A tyrosine at the end of the target's N-terminal helix is the landmark of this site, with both contacting helices of the binder gathered around it. The target is a DUF6957 domain-containing protein from Gammaproteobacteria, and the design is a 76-residue minibinder. All structures and binding changes here are computed predictions, not laboratory observations.

Target: MNAIESATDLLYSDGEPIQGADLTLEDAKKLATSHPGYKPFRIVRDWIWADLDVGEKIAADLKHQGLQPVMVYAHEVVFDSTHRFAPGNWVRTTPLLGFTSPGIFETTNTVYILLGTGRRKTTSLNAIMSIC

Starting binder: MTPRERHDARSVARLLFLAHEEGDDVDRVAERLLRHIPSPRVRRVILGMREAFRRGIPIPFDEDAIDHYINVYLNQ

Predicted starting complex, target first:
């Protein structure tokens, strides 16, 4: 299966449910602004937790940077503290630095609050990076 | 059209364009999308673009062309 067929499945096939934050938008904003580190934040809905099936070299490179081979694709950005993403836009994160309950998905430069229930899937790096 | 439907319409259109540009099986990508997407409006975009590629109609890969074809298919 090529990268585009894999990306189609990543975005639209079913997956294992995974719980995010059961919060209102306003409570999610409060949670994000209380998070240490002075990072911008985004609040997202309809998100996909993508475990990345990567080779040993890439996994080792990520681990050396304190990162895990996981990204999120979200069909809907609800709020962006930088105001770069209009409501309704999609986002693909960079790899995971740390995940904290309830639904705080932190990357190197950004904190994502994952609202509601998402789907967990496994994909290739080529597939998720082909989404444009 | 809802904002989510417009997002999905753009997303499926781009996947079909990319499949066509890479010489991949556009019909297989369309079939996979139709298997999972229930929205009648988004399904019309998938079917319309599949038919256009089957007929050899040149659809350039740019934002204005994508939006044009989405609006055409959604108003049918």
């Amino acid at each position: 299966m090529n990268a585009i067929e894999s990306a189609t499945d990543l975005l639209y096939s079913d997956g294992e449910p995974i719980q995010g934050a059961d919060l209102t938008l306003e409570d999610a904003k409060k949670l994000a602004t209380s998070h240490p580190g002075y990072k911008p934040f985004r609040i997202v809905r309809d998100w996909i937790w993508a475990d990345l099936d990567v080779g040993e070299k890439i996994a080792a490179d990520l681990k050396h940077q304190g990162l895990q081979p996981v990204m999120v694709y979200a069909h809907e950005v609800v709020f962006d503290s930088t105001h770069r993403f209009a409501p309704g836009n999609w986002v693909r994160t960079t790899p995971l630095l740390g995940f904290t309950s309830p639904g705080i998905f932190e990357t190197t430069n950004t904190v994502y609050i994952l609202l509601g229930t998402g789907r967990r899937k496994t994909t290739s790096l080529n597939a998720i990076m082909s989404i444009c | 059209m809802t904002p989510r439907e417009r997002h999905d319409a753009r997303s499926v259109a781009r996947l079909l364009f990319l499949a066509h540009e890479e010489g991949d099986d556009v019909d297989r990508v369309a079939e996979r999308l139709l298997r999972h997407i229930p929205s009648p409006r988004v399904r019309r975009v998938i079917l319309g673009m599949r038919e256009a590629f089957r007929r050899g109609i040149p659809i350039p890969f740019d934002e204005d062309a994508i939006d044009h074809y989405i609006n055409v298919y959604l108003n049918q």

Binder D8 and S11 hydrogen-bond to that tyrosine, target Y12, while V12, L33, H36 and I37 surround it. Residues belong to the binder unless marked as the target's. Each mutant is built on and compared with the reference, meaning the best design so far.

The first mutant combines R14→E, L15→I and R28→Q. On helix 1, R14 rests against target C132 and L15 grazes the target's N-terminal helix; on helix 2, R28 forms a salt bridge with target E5. Predicted binding is far weaker, with no reliable bound arrangement. Losing the salt bridge may contribute, but the mutations can't be separated.

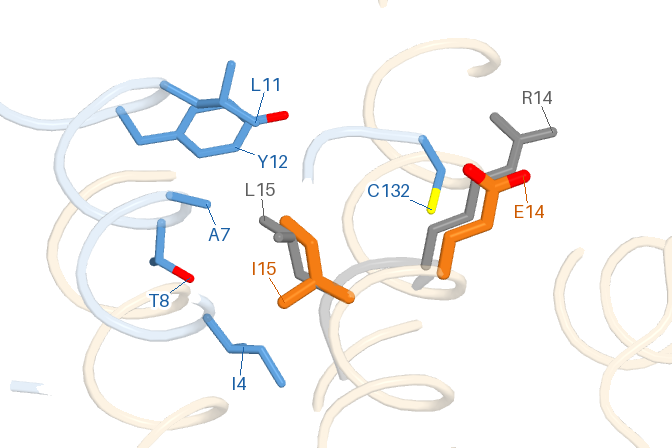
L15→I and R14→E near target T8, L11, Y12 and C132, with old side chains gray, new ones orange and target residues blue. The close-ups each come from a single predicted structure, whose polar contacts are dashed; the description keeps to bonds found in a majority of the models.

R4→N changes a helix 1 arginine that pairs with target D46 and lies against target H75. Per the model, recognition is severely impaired, and the binder has no convincing placement. Asparagine probably lacks the reach and charge to engage the aspartate.

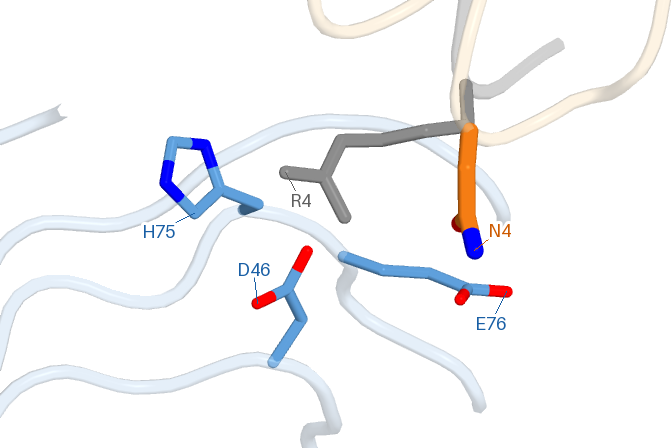
R4→N beside target D46, H75 and E76.

R4→S puts a small hydroxyl side chain in place of the same partner of target D46 and H75. Predicted affinity drops steeply, leaving no dependable complex. A short, neutral group seems a poor substitute for the ion pair.

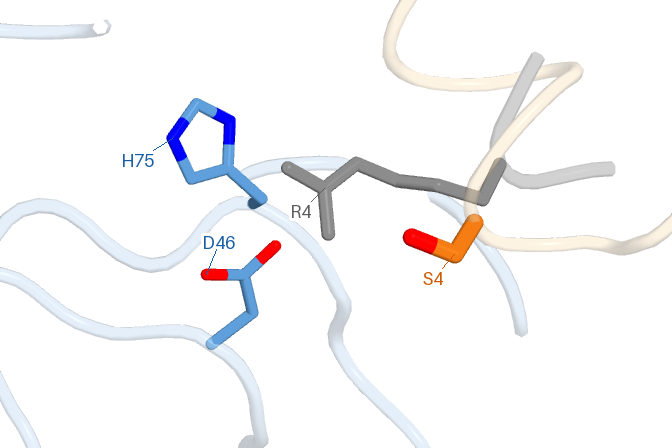
R4→S beside target D46 and H75.

E22→Q neutralizes a helix 1 glutamate lying against target I4. This improves modelled binding, and the mutant becomes the reference. Q22 only brushes the isoleucine, so the benefit may come from removing negative charge near a hydrophobic residue on an acidic helix.

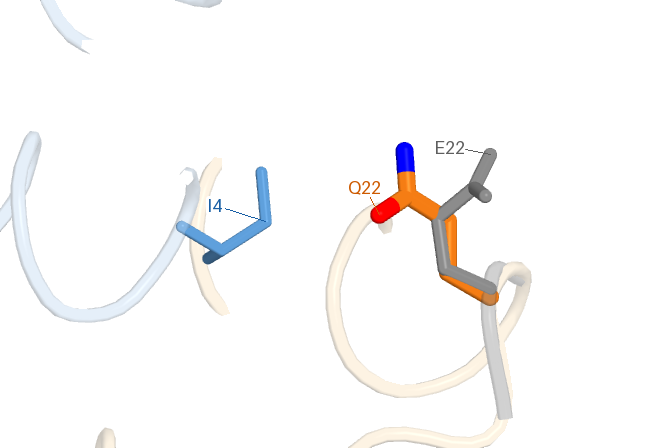
E22→Q next to target I4.

R4→D reverses the charge facing target D46, while L18→M replaces a helix 1 leucine now touching target I4. Computed affinity is far lower, and no trustworthy interface emerges. Repulsion between the aspartates is plausible, though methionine's share is unknown.

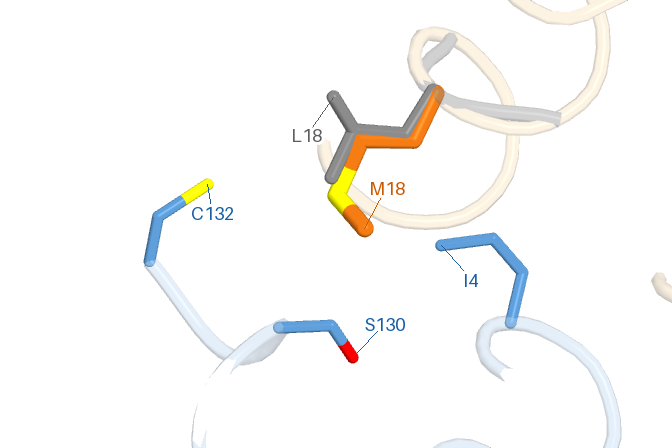
L18→M, overlaid on the earlier design's pose, near target I4, S130 and C132.

Next come D8→E, R14→N and H36→Y. D8 hydrogen-bonds to target Y12, R14 skims target W90 and C132, and H36 on helix 2 contacts target Y12 and S13. This mutant is predicted to bind much more weakly and can't be placed with confidence. The longer glutamate might disrupt the hydrogen bond, but nothing isolates it.

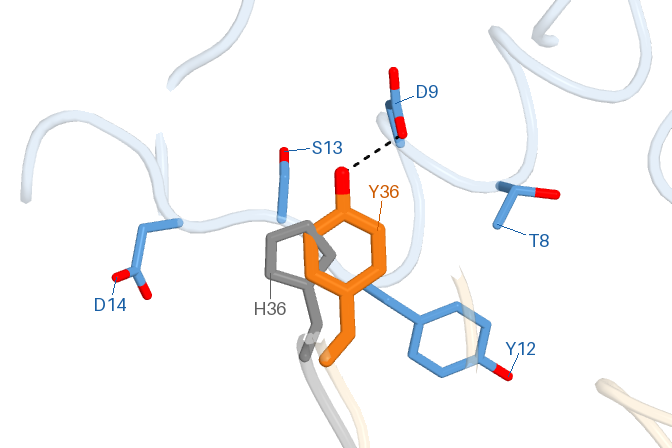
H36→Y near target D9, Y12 and S13.

P3→R alters a helix 1 residue with no lasting target contact, and D24→Y replaces a loop residue hydrogen-bonded to target N2. The model says recognition probably improves, and both are carried forward. Y24 lies against target N2 and I4, V29 also reaches that isoleucine, and R3 grazes target P87 and G88. Better hydrophobic cover or a more positive net charge could be responsible.

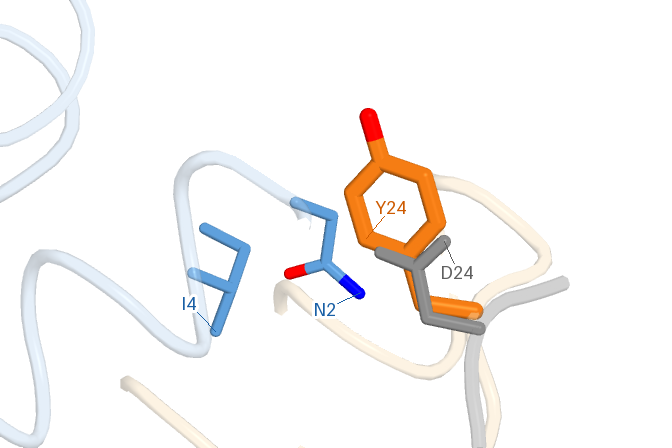
D24→Y beside target N2 and I4.

R4→Y replaces the partner of target D46 and H75, while Y24→D reverts the residue covering target N2 and I4. Expected affinity falls sharply, without a credible docking. Aspartate 24 was compatible with earlier complexes, so losing R4 is the likelier main cause.

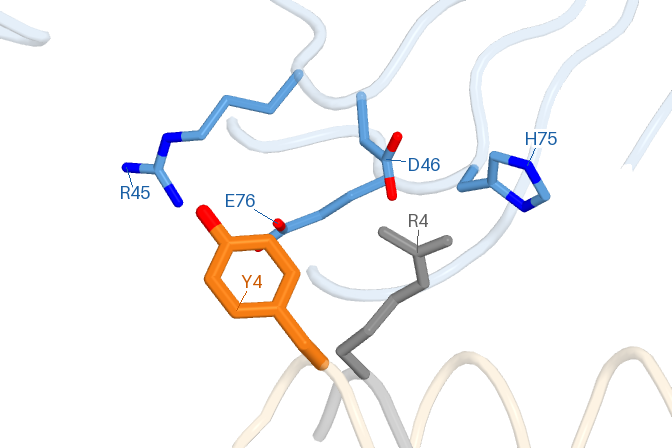
R4→Y among target R45, D46, H75 and E76.

S11→T adds a methyl group to the helix 1 serine that hydrogen-bonds to target Y12. It has little effect on predicted binding, so S11 stays. T11 leans on the tyrosine without the hydrogen bond, perhaps an even trade.

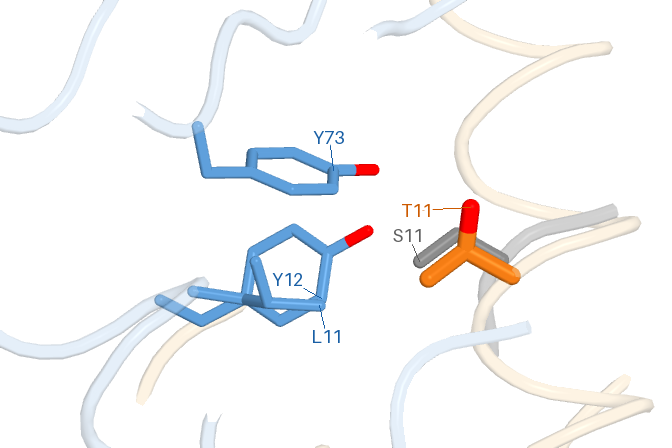
S11→T near target L11, Y12 and Y73.

R14→W, Y24→Q and V29→Y arrive together. R14 lightly touches target C132, Y24 covers target N2 and I4, and V29 on helix 2 meets target I4. Modelled affinity is much lower, and the bound geometry is uncertain. The new rings may crowd the interface, or the loop tyrosine may be missed.

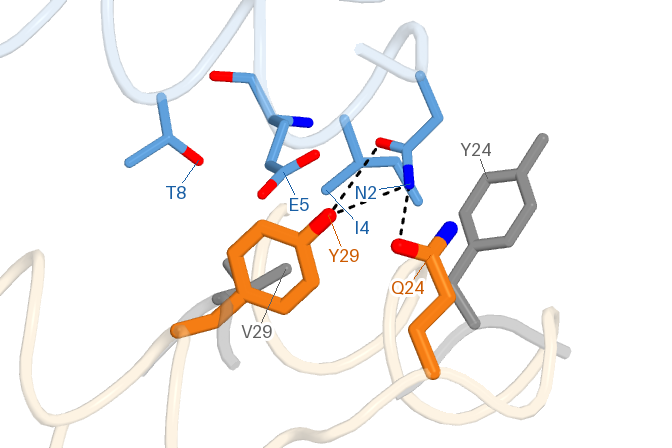
V29→Y and Y24→Q near target N2, I4, E5 and T8.

Now take A19→Q, H36→Y and A52→L. A19 on helix 1 just reaches target I4, H36 contacts target Y12 and S13, and A52 on helix 3 has no consistent target contact. This binder is predicted to bind more strongly and becomes the reference. Q19 hydrogen-bonds to target N2 and E5, Y36 keeps histidine's contacts and adds a hydrogen bond to target D9, and L52 stays off the interface. L15, Q22 and R28 settle against target T8, I4 and E5 respectively, while Y24 and V29 leave target I4. The new hydrogen bonds could explain the gain, but this mutant alone can't assign credit.

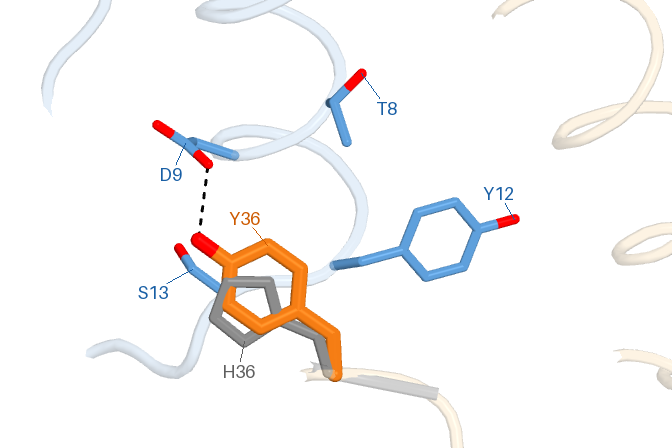
H36→Y beside target T8, D9, Y12 and S13.

Q19→A removes the amide bonded to target N2 and E5. Per the model, recognition is probably left intact, and the reference keeps Q19. A19, Y24 and V29 now meet target I4 and R32 pairs with target E5, while L15, Q22 and V29 give up target T8, I4 and E5 respectively. Glutamine's hydrogen bonds therefore look replaceable. That points to Y36 for the preceding gain, although L52 isn't excluded.

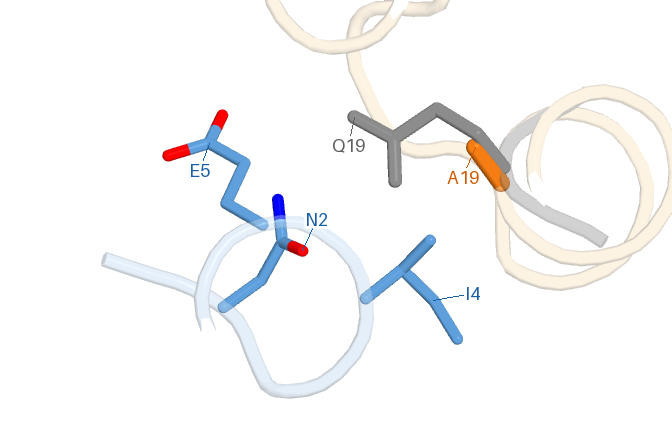
Q19→A near target N2, I4 and E5.

L15→Q, V29→L and R32→K all face the target's N-terminal helix. L15 touches target T8, V29 touches target E5, and R32 on helix 2 contacts both while forming a salt bridge with target D9. Predicted affinity declines. Q15 hydrogen-bonds to target T8, L29 spans target E5 and T8, and K32 keeps the bridge. Y24 regains target I4, but neither R28 nor K32 rests on target E5. Those losses, or the cost of burying a polar amide, may outweigh the additions.

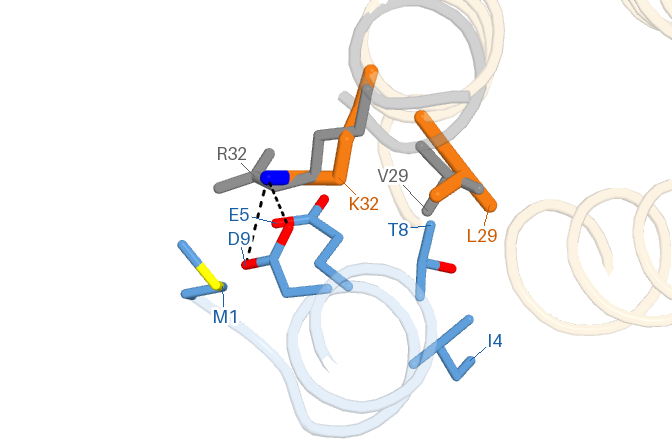
R32→K and V29→L facing target E5, T8 and D9.

L18→F enlarges the residue touching target I4 and C132, and R32→H shortens the salt-bridge partner of target D9. Together they greatly impair computed binding, and no well-defined complex results. Mostly neutral histidine is unlikely to preserve the ion pair, and phenylalanine may be too bulky.

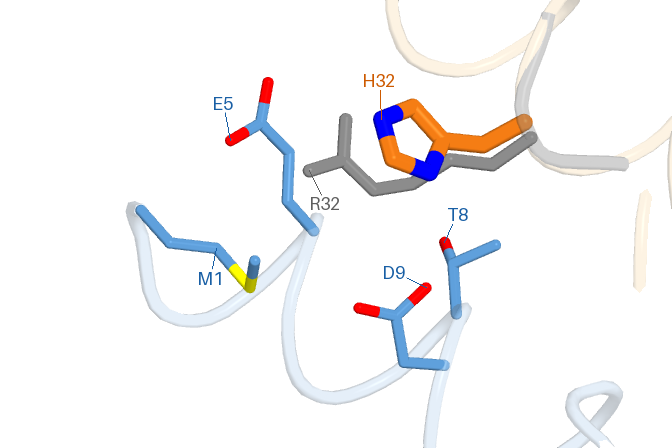
R32→H near target M1, E5, T8 and D9.

L18→A trims that same leucine between target I4 and C132. Predicted affinity seems about the same, so L18 is retained. Alanine still reaches target I4, suggesting that the cysteine contact adds little.

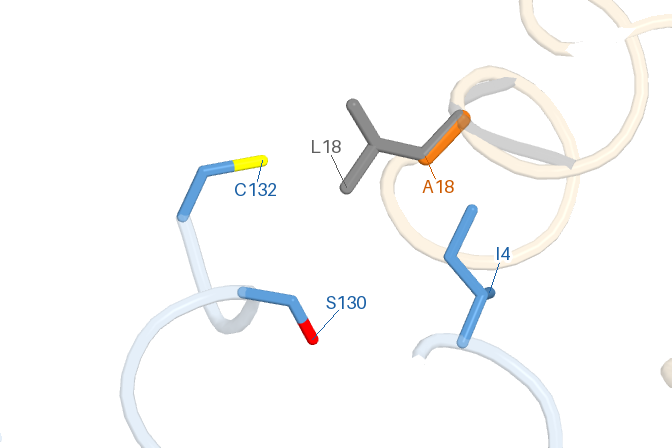
L18→A near target I4, S130 and C132.

H7→I is paired with Y36→R. H7 on helix 1 hydrogen-bonds to target H75 and lies against target W90, while Y36 engages target D9, Y12 and S13. The mutant is expected to bind far more weakly, with no reliable contacts to inspect. Both positions lose a ring that combines packing with hydrogen bonding, and either loss could matter.

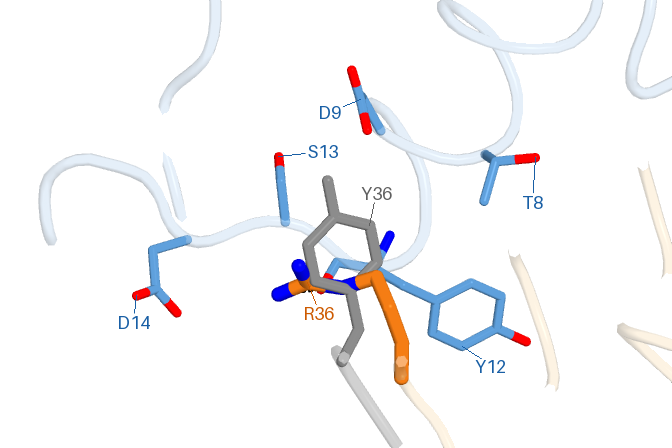
Y36→R beside target D9, Y12 and S13.

R4→H changes the partner of target D46 and H75, and L15→V shortens the side chain on target T8. The model indicates badly impaired recognition and finds no convincing fit. This matches the other R4 replacements, though valine, a poorer helix former than leucine, may contribute.

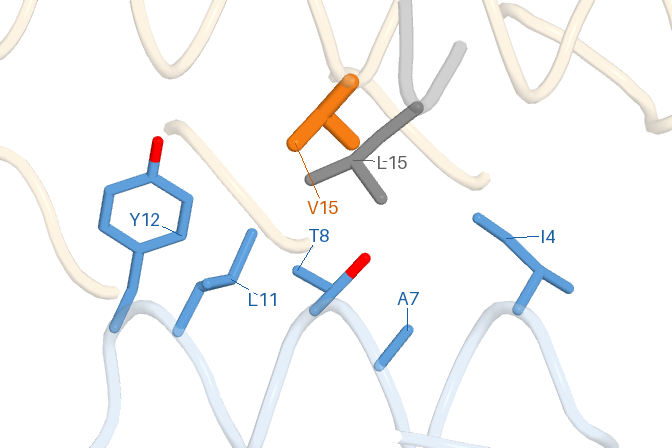
L15→V near target I4, A7, T8, L11 and Y12.

The best design overall carries P3→R, A19→Q, E22→Q, D24→Y, H36→Y and A52→L. It is predicted to bind far better than the starting binder, with a confidently modelled interface.

Final binder: MTRRERHDARSVARLLFLQHEQGYDVDRVAERLLRYIPSPRVRRVILGMRELFRRGIPIPFDEDAIDHYINVYLNQ

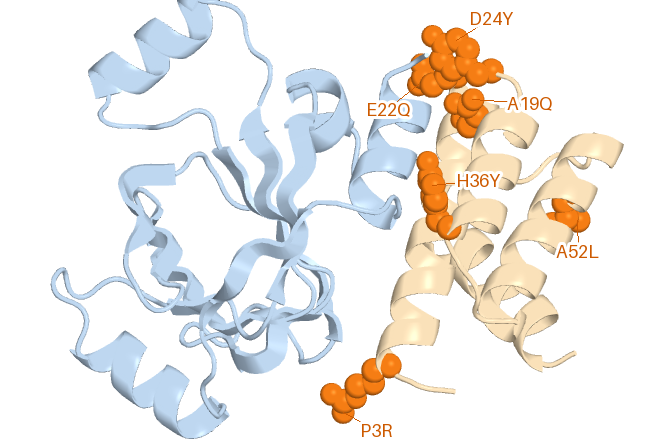
The whole final complex, with the target pale blue, the binder pale orange and side chains that differ from the start as orange spheres.

For this target, the predictions most clearly favor arginine at binder position 4, reaching target D46. Every mutant lacking it fares far worse, including those with no other change. They also support keeping H7 against target H75 and W90, and enclosing target Y12 with hydrogen-bonding D8 and S11 plus hydrophobic V12, L33 and I37, although most of these were never varied alone.

Along the target's acidic N-terminal helix, the predictions favor neutral glutamine over glutamate at 22. Combined mutations more tentatively support tyrosines at 24 and 36, leucine at 15, compact valine at 29 and arginine at 32 opposite target D9. Threonine at 11 and alanine at 18 or 19 appear tolerated. The model argues against short, neutral or acidic replacements for R4, and suggests caution with bulky aromatics at 14, 18 and 29.